User: How can an antibody grip a site where greasy side chains sit among acidic and polar ones, spread over a helix and nearby loops? The target is a DUF5615 domain-containing protein from Nostocales, and the binder is an antibody Fv.

Target sequence: MARLLADEQFPRHAVELLRTFGHDVLTIQEAGKAGISDDMVLDFATLENRAVLTINRRDFFKLHKIKPDHAGIIACKDDLVWNRLATNINTVIFPESTLTGKVFRVNRFSSTTA

Starting design: VH: QVQLQESGPGLVKPSETLSLTCTVSGFSISGHLWHWVRQAPGKGLEWLGVITFTGITNYNTPFTSRLTISVDTSKNQFSLKLSSVTAADTAVYYCARQKFGSFAHWGQGTLVTVSS VL: EIVLTQSPDFQSVTPKEKVTITCRASQSAGTQLHWYQQKPDQSPKLLIKHVSKLESGIPSRFSGSGSGTDFTLTINSLEAEDAATYYCQQHHGTPWTFGQGTKLEIK

Backbone model:
Amino acid sequence: MARLLADEQFPRHAVELLRTFGHDVLTIQEAGKAGISDDMVLDFATLENRAVLTINRRDFFKLHKIKPDHAGIIACKDDLVWNRLATNINTVIFPESTLTGKVFRVNRFSSTTA
Amino acid sequence: QVQLQESGPGLVKPSETLSLTCTVSGFSISGHLWHWVRQAPGKGLEWLGVITFTGITNYNTPFTSRLTISVDTSKNQFSLKLSSVTAADTAVYYCARQKFGSFAHWGQGTLVTVSS
Amino acid sequence: EIVLTQSPDFQSVTPKEKVTITCRASQSAGTQLHWYQQKPDQSPKLLIKHVSKLESGIPSRFSGSGSGTDFTLTINSLEAEDAATYYCQQHHGTPWTFGQGTKLEIK
């Protein structure tokens, strides 16, 4: 089971599905941190030992290159099929003993590990 | 290489504020997480807290009301203030850099004695 | 809070023996568990990170294992320079915690 932080734009329904799979998901909104920059989202997630869930892939790929010392980044392609999105996230993180320092790319039909 | 150096008064009176600075050299403070850890004489290591470059902090539960950690990027330093000290706060204080959850870089430590 | 309890607190050991130190977490620390060596009047030195990954420059006689709540540091053939206090540390959740320490002395 993973500790995750969903950024502000991440679909709420997918958060709820991930929670039913047994993941500990916190949203930026629930943390009272709505409106903070992506840089601060990554720092807060790292402090809380949570991998970031985001559909804003490009900005977080850039942050990873600058600040590789984080608790993980799960960069998702936007997908309106919530069950597929949540299942695909689960598929890329399931084999991992740790998400620390890693970037995962979640596509609609296939996924890769960085 | 990366070097961390603690500095500050070695003697503090009870009820006053303990204040320390960690100076980082050979490495930018930006983009990293910075910790304070202490060790009372003859005792184990105790985590005090962490600060991120963007100013987000987390403090160990017993210290939440007394501890302030701050960062000064222009001086490549981060600092600790611990208010209302007692003899129980006598310890060697270390600053440390986090790298993927572990502490690969430590300062040499500085002893702070709380005594009248 | 995740409490880390080390065993033993103290051990007197003979050179070339195999030494095992345990660290038990009060709740799962996953694989977010690290080991440090501290000699008198020195800063702690990172030995092993993420349970089993040896830090650069650390002799291969040191190894780590475990997951979840039970973790072990092993010194396969103890050398005199290994006399020190050893600590486990977790970063699975805040507050970050250390074990109480295990002191090894040479007979």

Advisor: It has to cover nonpolar surface while leaving polar groups with partners, either water or its own atoms. Every structure and binding effect discussed here is computed, and none is measured. Residues are numbered sequentially along each chain, without an antibody numbering scheme. Each variant is compared with the baseline, meaning the best design so far.

User: What does VL Thr31→Asn do in CDR-L1?

Advisor: Predicted binding is essentially unchanged. Threonine only grazes target Ser97 and Thr98, whereas the longer asparagine forms a hydrogen bond to the backbone of Ser97. At the edge of an interface, such a bond may be worth little more than the bond to water it displaces. The baseline keeps threonine.

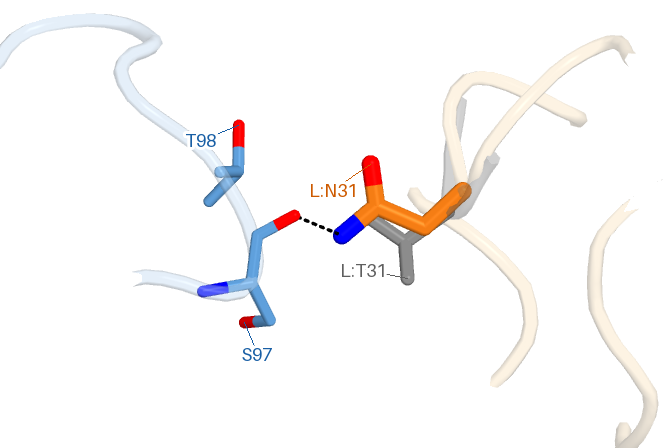
VL Thr31→Asn beside target Ser97 and Thr98, with the old side chain gray, the new one orange and target residues blue. The close-ups each come from a single predicted structure, whose polar contacts are dashed; the text goes by what most predictions agree on, which may be fewer bonds.

User: And VH Asn58→Ile, in CDR-H2?

Advisor: The replacement is predicted to be tolerated, with no real gain. Both side chains rest against Leu47 on the target helix. Elsewhere, VH Thr54 picks up contact with target Asp39, while VL His91 loses its backbone hydrogen bond to target Asn49. A greasier side chain seems to add little here, and asparagine stays.

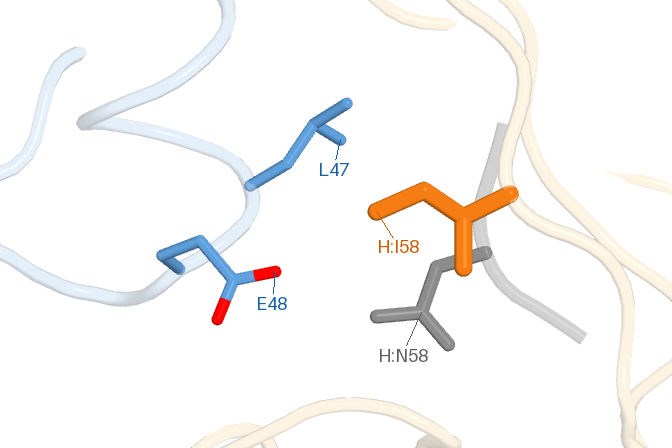
VH Asn58→Ile with target Leu47 and Glu48.

User: What happens with VH Phe100→Asn in CDR-H3?

Advisor: It is predicted to destabilize the complex severely. Phenylalanine lies against the target loop residues Pro68, Asp69, Thr100 and Gly101, and makes a backbone hydrogen bond to Asp69. With asparagine, no reliable bound arrangement emerges. A small polar amide probably cannot replace the nonpolar surface that spans these loops, so the variant is dropped.

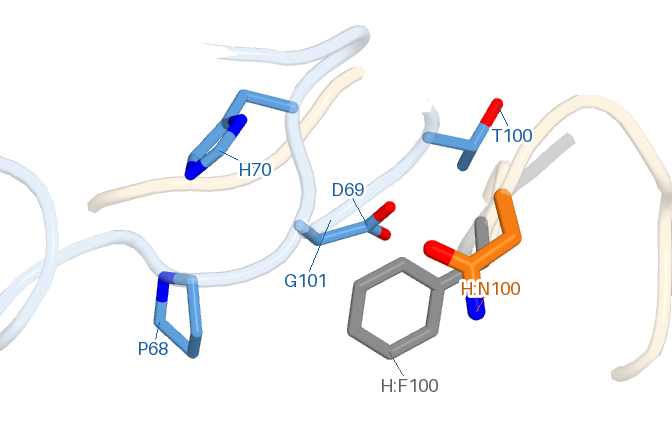
VH Phe100→Asn among target Pro68, Asp69, His70, Thr100 and Gly101.

User: How does VL His92→Ser fare in CDR-L3?

Advisor: Predicted binding is sharply reduced. His92 makes a backbone hydrogen bond to target Asn49, and the serine variant cannot be placed on the target with confidence. That contact does not explain the loss, since serine has the same backbone atoms. Histidine, which is retained, may help shape the loop.

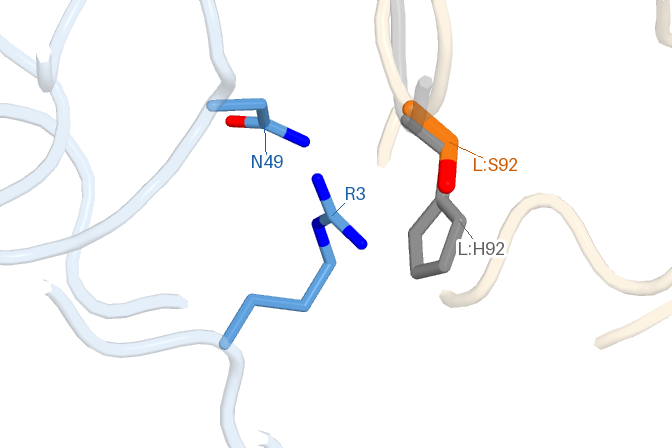
VL His92→Ser near target Arg3 and Asn49.

User: What about VH Phe53→Leu in CDR-H2?

Advisor: This variant is predicted to bind about as well as the baseline. Phenylalanine and leucine each only brush target Asp43, so the ring apparently contributes little to the interface. The replacement is not carried forward.

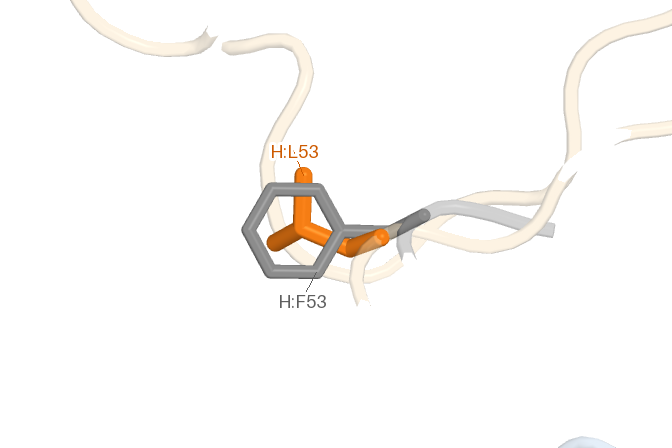
VH Phe53→Leu, with no target residue close enough to be drawn.

User: What is the effect of VH Phe100→Gln?

Advisor: It is predicted to be highly damaging. The ring's contacts with target Pro68, Asp69, Thr100 and Gly101 give way to an uncertain binding geometry. Glutamine is longer than asparagine yet also fares badly, which suggests that added reach cannot make up for a polar tip. Phenylalanine stays.

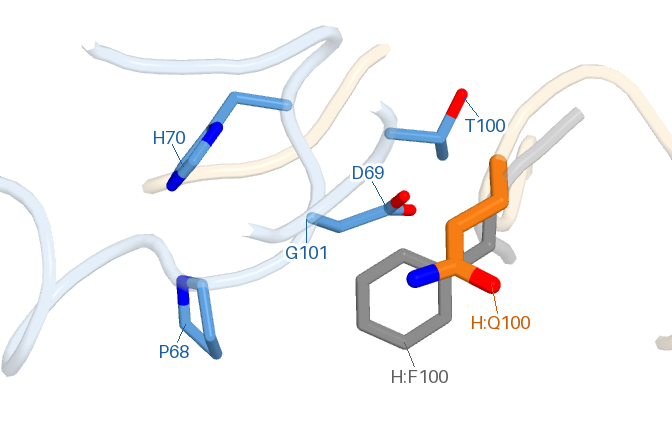
VH Phe100→Gln with target Pro68, Asp69, His70, Thr100 and Gly101.

User: And VH Asn58→Arg?

Advisor: Predicted binding stays about level. Arginine keeps the contact with target Leu47 and adds a salt bridge to target Glu48. VH Thr54 also settles against target Asp43, but the backbone hydrogen bond between VL His91 and target Asn49 disappears. That loss, or the cost of pulling water from the charges, may offset the salt bridge. The starting design remains the baseline.

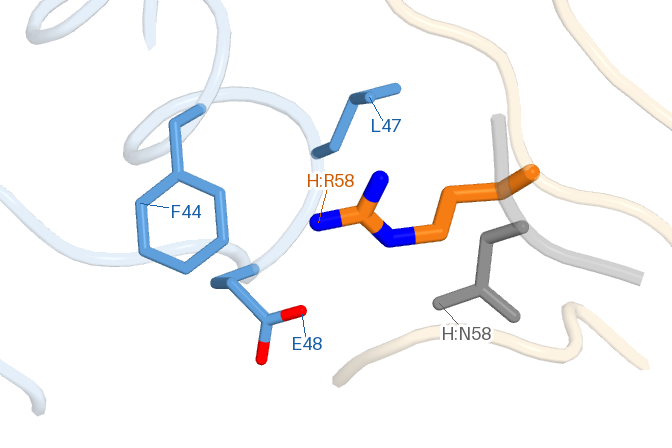
VH Asn58→Arg alongside target Phe44, Leu47 and Glu48.

User: What does VH Gly101→Tyr do in CDR-H3?

Advisor: It is predicted to stabilize the complex, and this variant becomes the baseline. Glycine has no persistent contact with the target. Tyrosine fits against target Thr46, Asn49, Ala71 and Thr100 and hydrogen bonds to the backbone of Thr46. It plausibly fills vacant space between the helix and the loops, where a ring with a polar tip suits the mixed surroundings.

Other contacts shift too. VH Thr54 gains packing against target Asp43, and target Asn49 gains a hydrogen bond with VL Gln32 while losing its backbone hydrogen bond with VL His92.

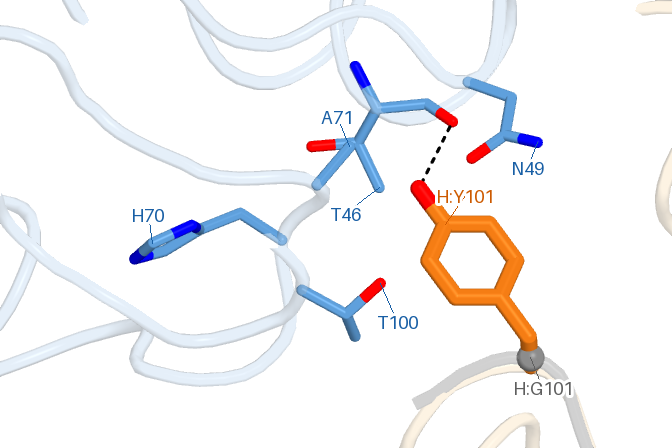
VH Gly101→Tyr among target Thr46, Asn49, His70, Ala71 and Thr100.

User: On that baseline, how does VH Phe100→Lys fare?

Advisor: The variant is predicted to bind far worse and is set aside. Phenylalanine still covers target Pro68, Asp69, Thr100 and Gly101 in the baseline, but lysine yields no dependable model of the complex. Although target Asp69 offers an opposite charge, burying an ammonium group here probably costs more than any pairing returns.

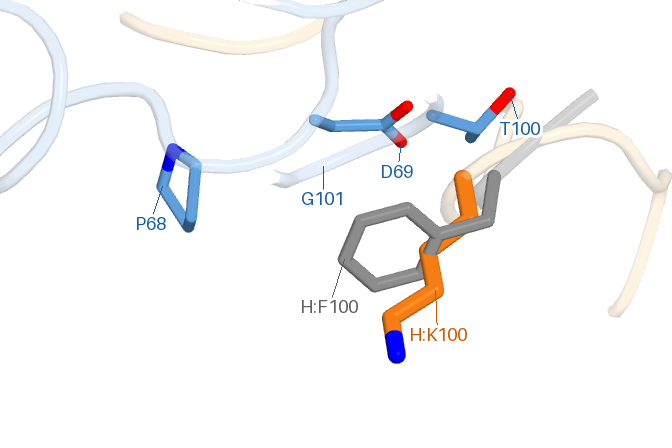
VH Phe100→Lys laid onto the earlier design's pose, with target Pro68, Asp69, Thr100 and Gly101.

User: What about VH Phe100→Asn, now with VH Tyr101 next door?

Advisor: Predicted binding is again greatly reduced. Phenylalanine has its usual loop packing and backbone hydrogen bond to target Asp69, whereas the asparagine variant has no well-defined placement. The neighboring tyrosine apparently cannot compensate, and the baseline stands.

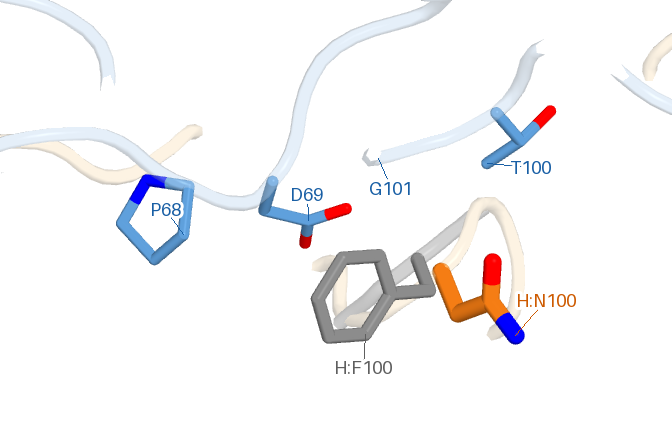
VH Phe100→Asn beside target Pro68, Asp69, Thr100 and Gly101.

User: What follows from VH Ile56→Leu in CDR-H2?

Advisor: Predicted binding is improved, so Leu56 joins Tyr101 in the baseline VH. Isoleucine touches Met40, Asp43, Phe44 and Leu47 on the target helix. Leucine keeps these contacts except Leu47, and VH Thr54 stops packing against target Asp43. The contacts alone therefore do not explain the gain. Moving the side-chain branch farther from the backbone may allow a more comfortable fit.

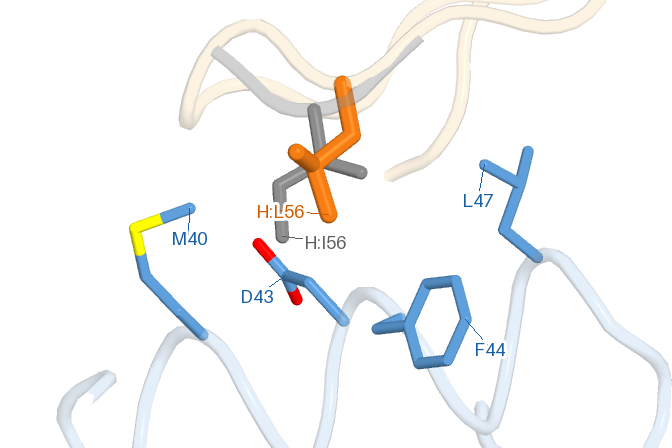
VH Ile56→Leu with target Met40, Asp43, Phe44 and Leu47.

User: And VH Leu56→Lys?

Advisor: This is predicted to destabilize the complex strongly. Leucine sits against target Met40, Asp43 and Phe44, while the lysine variant has no trustworthy bound structure. The methionine and phenylalanine likely make this patch too nonpolar for a charge, despite the aspartate. Leucine is kept.

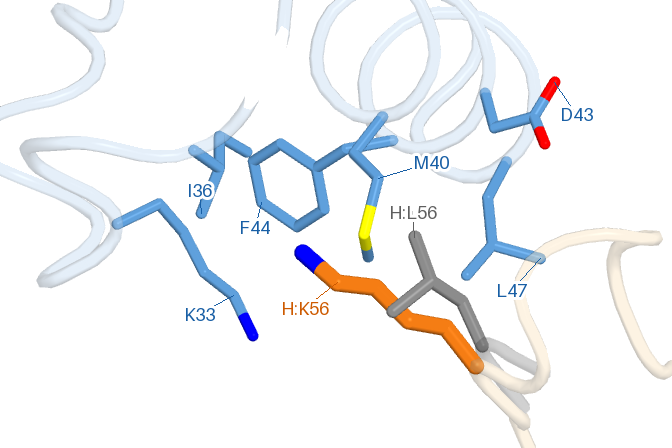
VH Leu56→Lys laid onto the earlier design's pose, with target Lys33, Ile36, Met40, Asp43, Phe44 and Leu47.

User: How does VH Phe100→Leu compare with the baseline?

Advisor: It is predicted to be tolerated, with about the same binding. Leucine still meets target Asp69 and Thr100, but gives up target Pro68 and Gly101 and the backbone hydrogen bond. Meanwhile VH His32 hydrogen bonds to target Asp69, and target Asp43 gains a hydrogen bond from VH Thr52 and packing from VH Thr54.

Those gains may help balance the losses. Taken with the asparagine, glutamine and lysine variants, this suggests that the position needs hydrophobic bulk more than an aromatic ring. The baseline keeps phenylalanine.

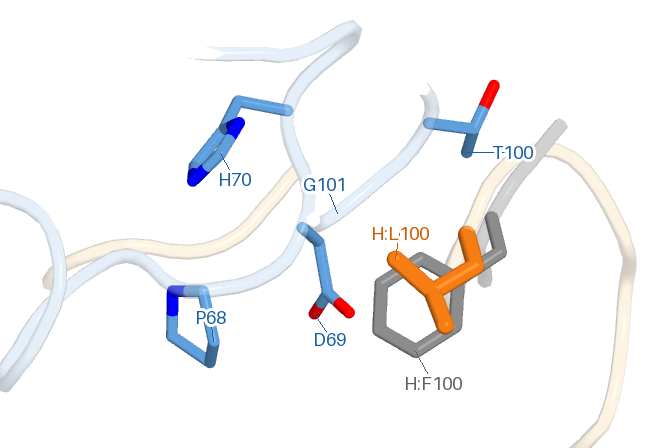
VH Phe100→Leu among target Pro68, Asp69, His70, Thr100 and Gly101.

User: What does VL His91→Leu do in CDR-L3?

Advisor: The replacement is predicted to be advantageous and enters the baseline. Histidine by now only skims target Asn49, whereas Leu91 makes a backbone hydrogen bond to it. VL His92 gains backbone hydrogen bonds to target Arg3 and Asn49, and VL Gln32 switches its hydrogen bond from target Asn49 to target Thr100. VH Asn58 loses contact with target Leu47. Since leucine's side chain cannot hydrogen bond, it probably acts indirectly, by positioning the loop.

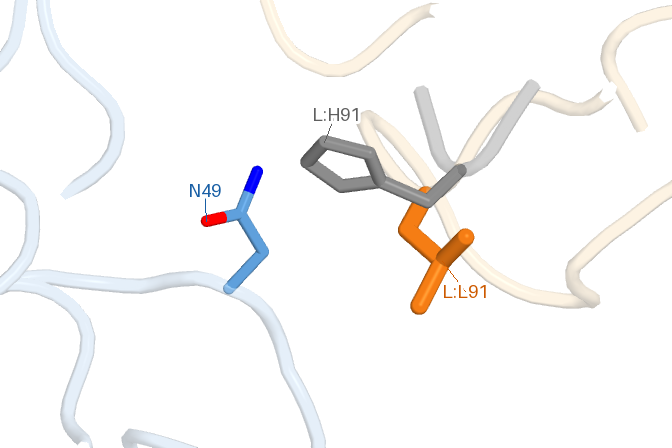
VL His91→Leu next to target Asn49.

User: What about VL Gln32→His in CDR-L1?

Advisor: Predicted binding is much the same. Histidine preserves glutamine's hydrogen bond to target Thr100, leans against that residue and also bonds to target Asn49. VH Leu33 gains contact with target Leu47 as VL Trp96 loses it, and VH Phe100 no longer reaches target Gly101. The changes seem to cancel, and glutamine remains.

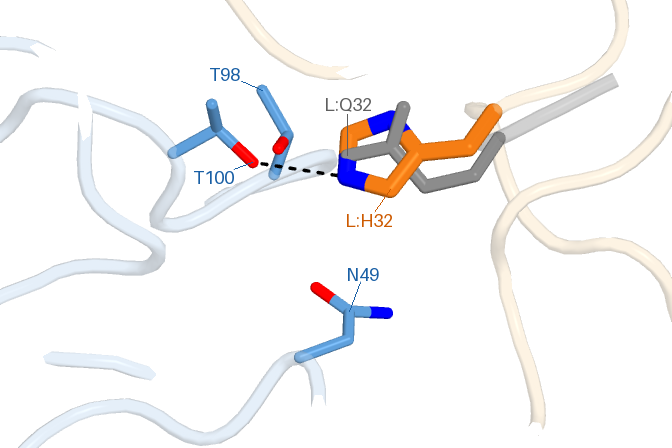
VL Gln32→His with target Asn49, Thr98 and Thr100.

User: And VH Gly31→Gln, in CDR-H1?

Advisor: It is predicted to be roughly neutral. Glycine scarcely meets target Lys67, while glutamine hydrogen bonds to the backbone of target Ile66. VH His32 gains a hydrogen bond and packing with target Asp69, and VH Phe53 meets target Lys67, but VL Trp96 loses target Leu47. The added contacts may merely repay that loss and the cost of ordering a flexible side chain. Glycine stays.

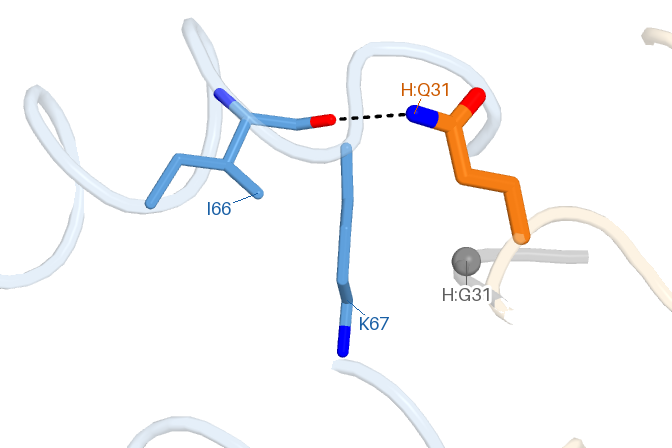
VH Gly31→Gln near target Ile66 and Lys67.

User: Which design ranks best overall?

Advisor: The one combining VH Gly101→Tyr, VH Ile56→Leu and VL His91→Leu. It is predicted to bind far better than the start, and its interface is modelled with confidence.

Its sequence: VH: QVQLQESGPGLVKPSETLSLTCTVSGFSISGHLWHWVRQAPGKGLEWLGVITFTGLTNYNTPFTSRLTISVDTSKNQFSLKLSSVTAADTAVYYCARQKFYSFAHWGQGTLVTVSS VL: EIVLTQSPDFQSVTPKEKVTITCRASQSAGTQLHWYQQKPDQSPKLLIKHVSKLESGIPSRFSGSGSGTDFTLTINSLEAEDAATYYCQQLHGTPWTFGQGTKLEIK

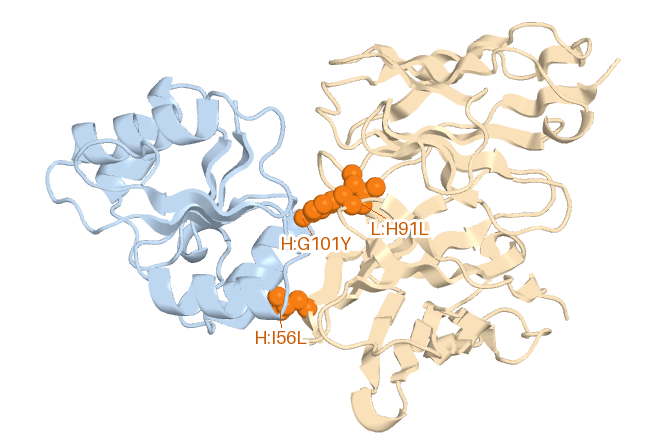
The whole complex, with the target pale blue, the binder pale orange and side chains that differ from the start as orange spheres.

User: What does this target want from a binder?

Advisor: The predictions favor largely nonpolar cover for the target helix. Leucine is preferred at VH position 56, against target Met40, Asp43 and Phe44. VH Leu33, Val50, Thr52 and Thr54 and VL Trp96 complete that cover, with VH Thr54 hydrogen bonding to target Asp43.

At the target loops, they favor phenylalanine or leucine at VH position 100, beside a VH Tyr101 that bridges to the helix. In VL they favor Leu91 and His92, with backbone hydrogen bonds to target Asn49 and, for His92, target Arg3. Either glutamine or histidine at VL position 32 can bond to target Thr100.

They argue against asparagine, glutamine or lysine at VH position 100, lysine at VH position 56 and serine at VL position 92. Extra polar contacts from VH positions 31 and 58 or VL position 31 bring no clear predicted gain, so the priority is close packing on the helix and loops, supported by backbone hydrogen bonds.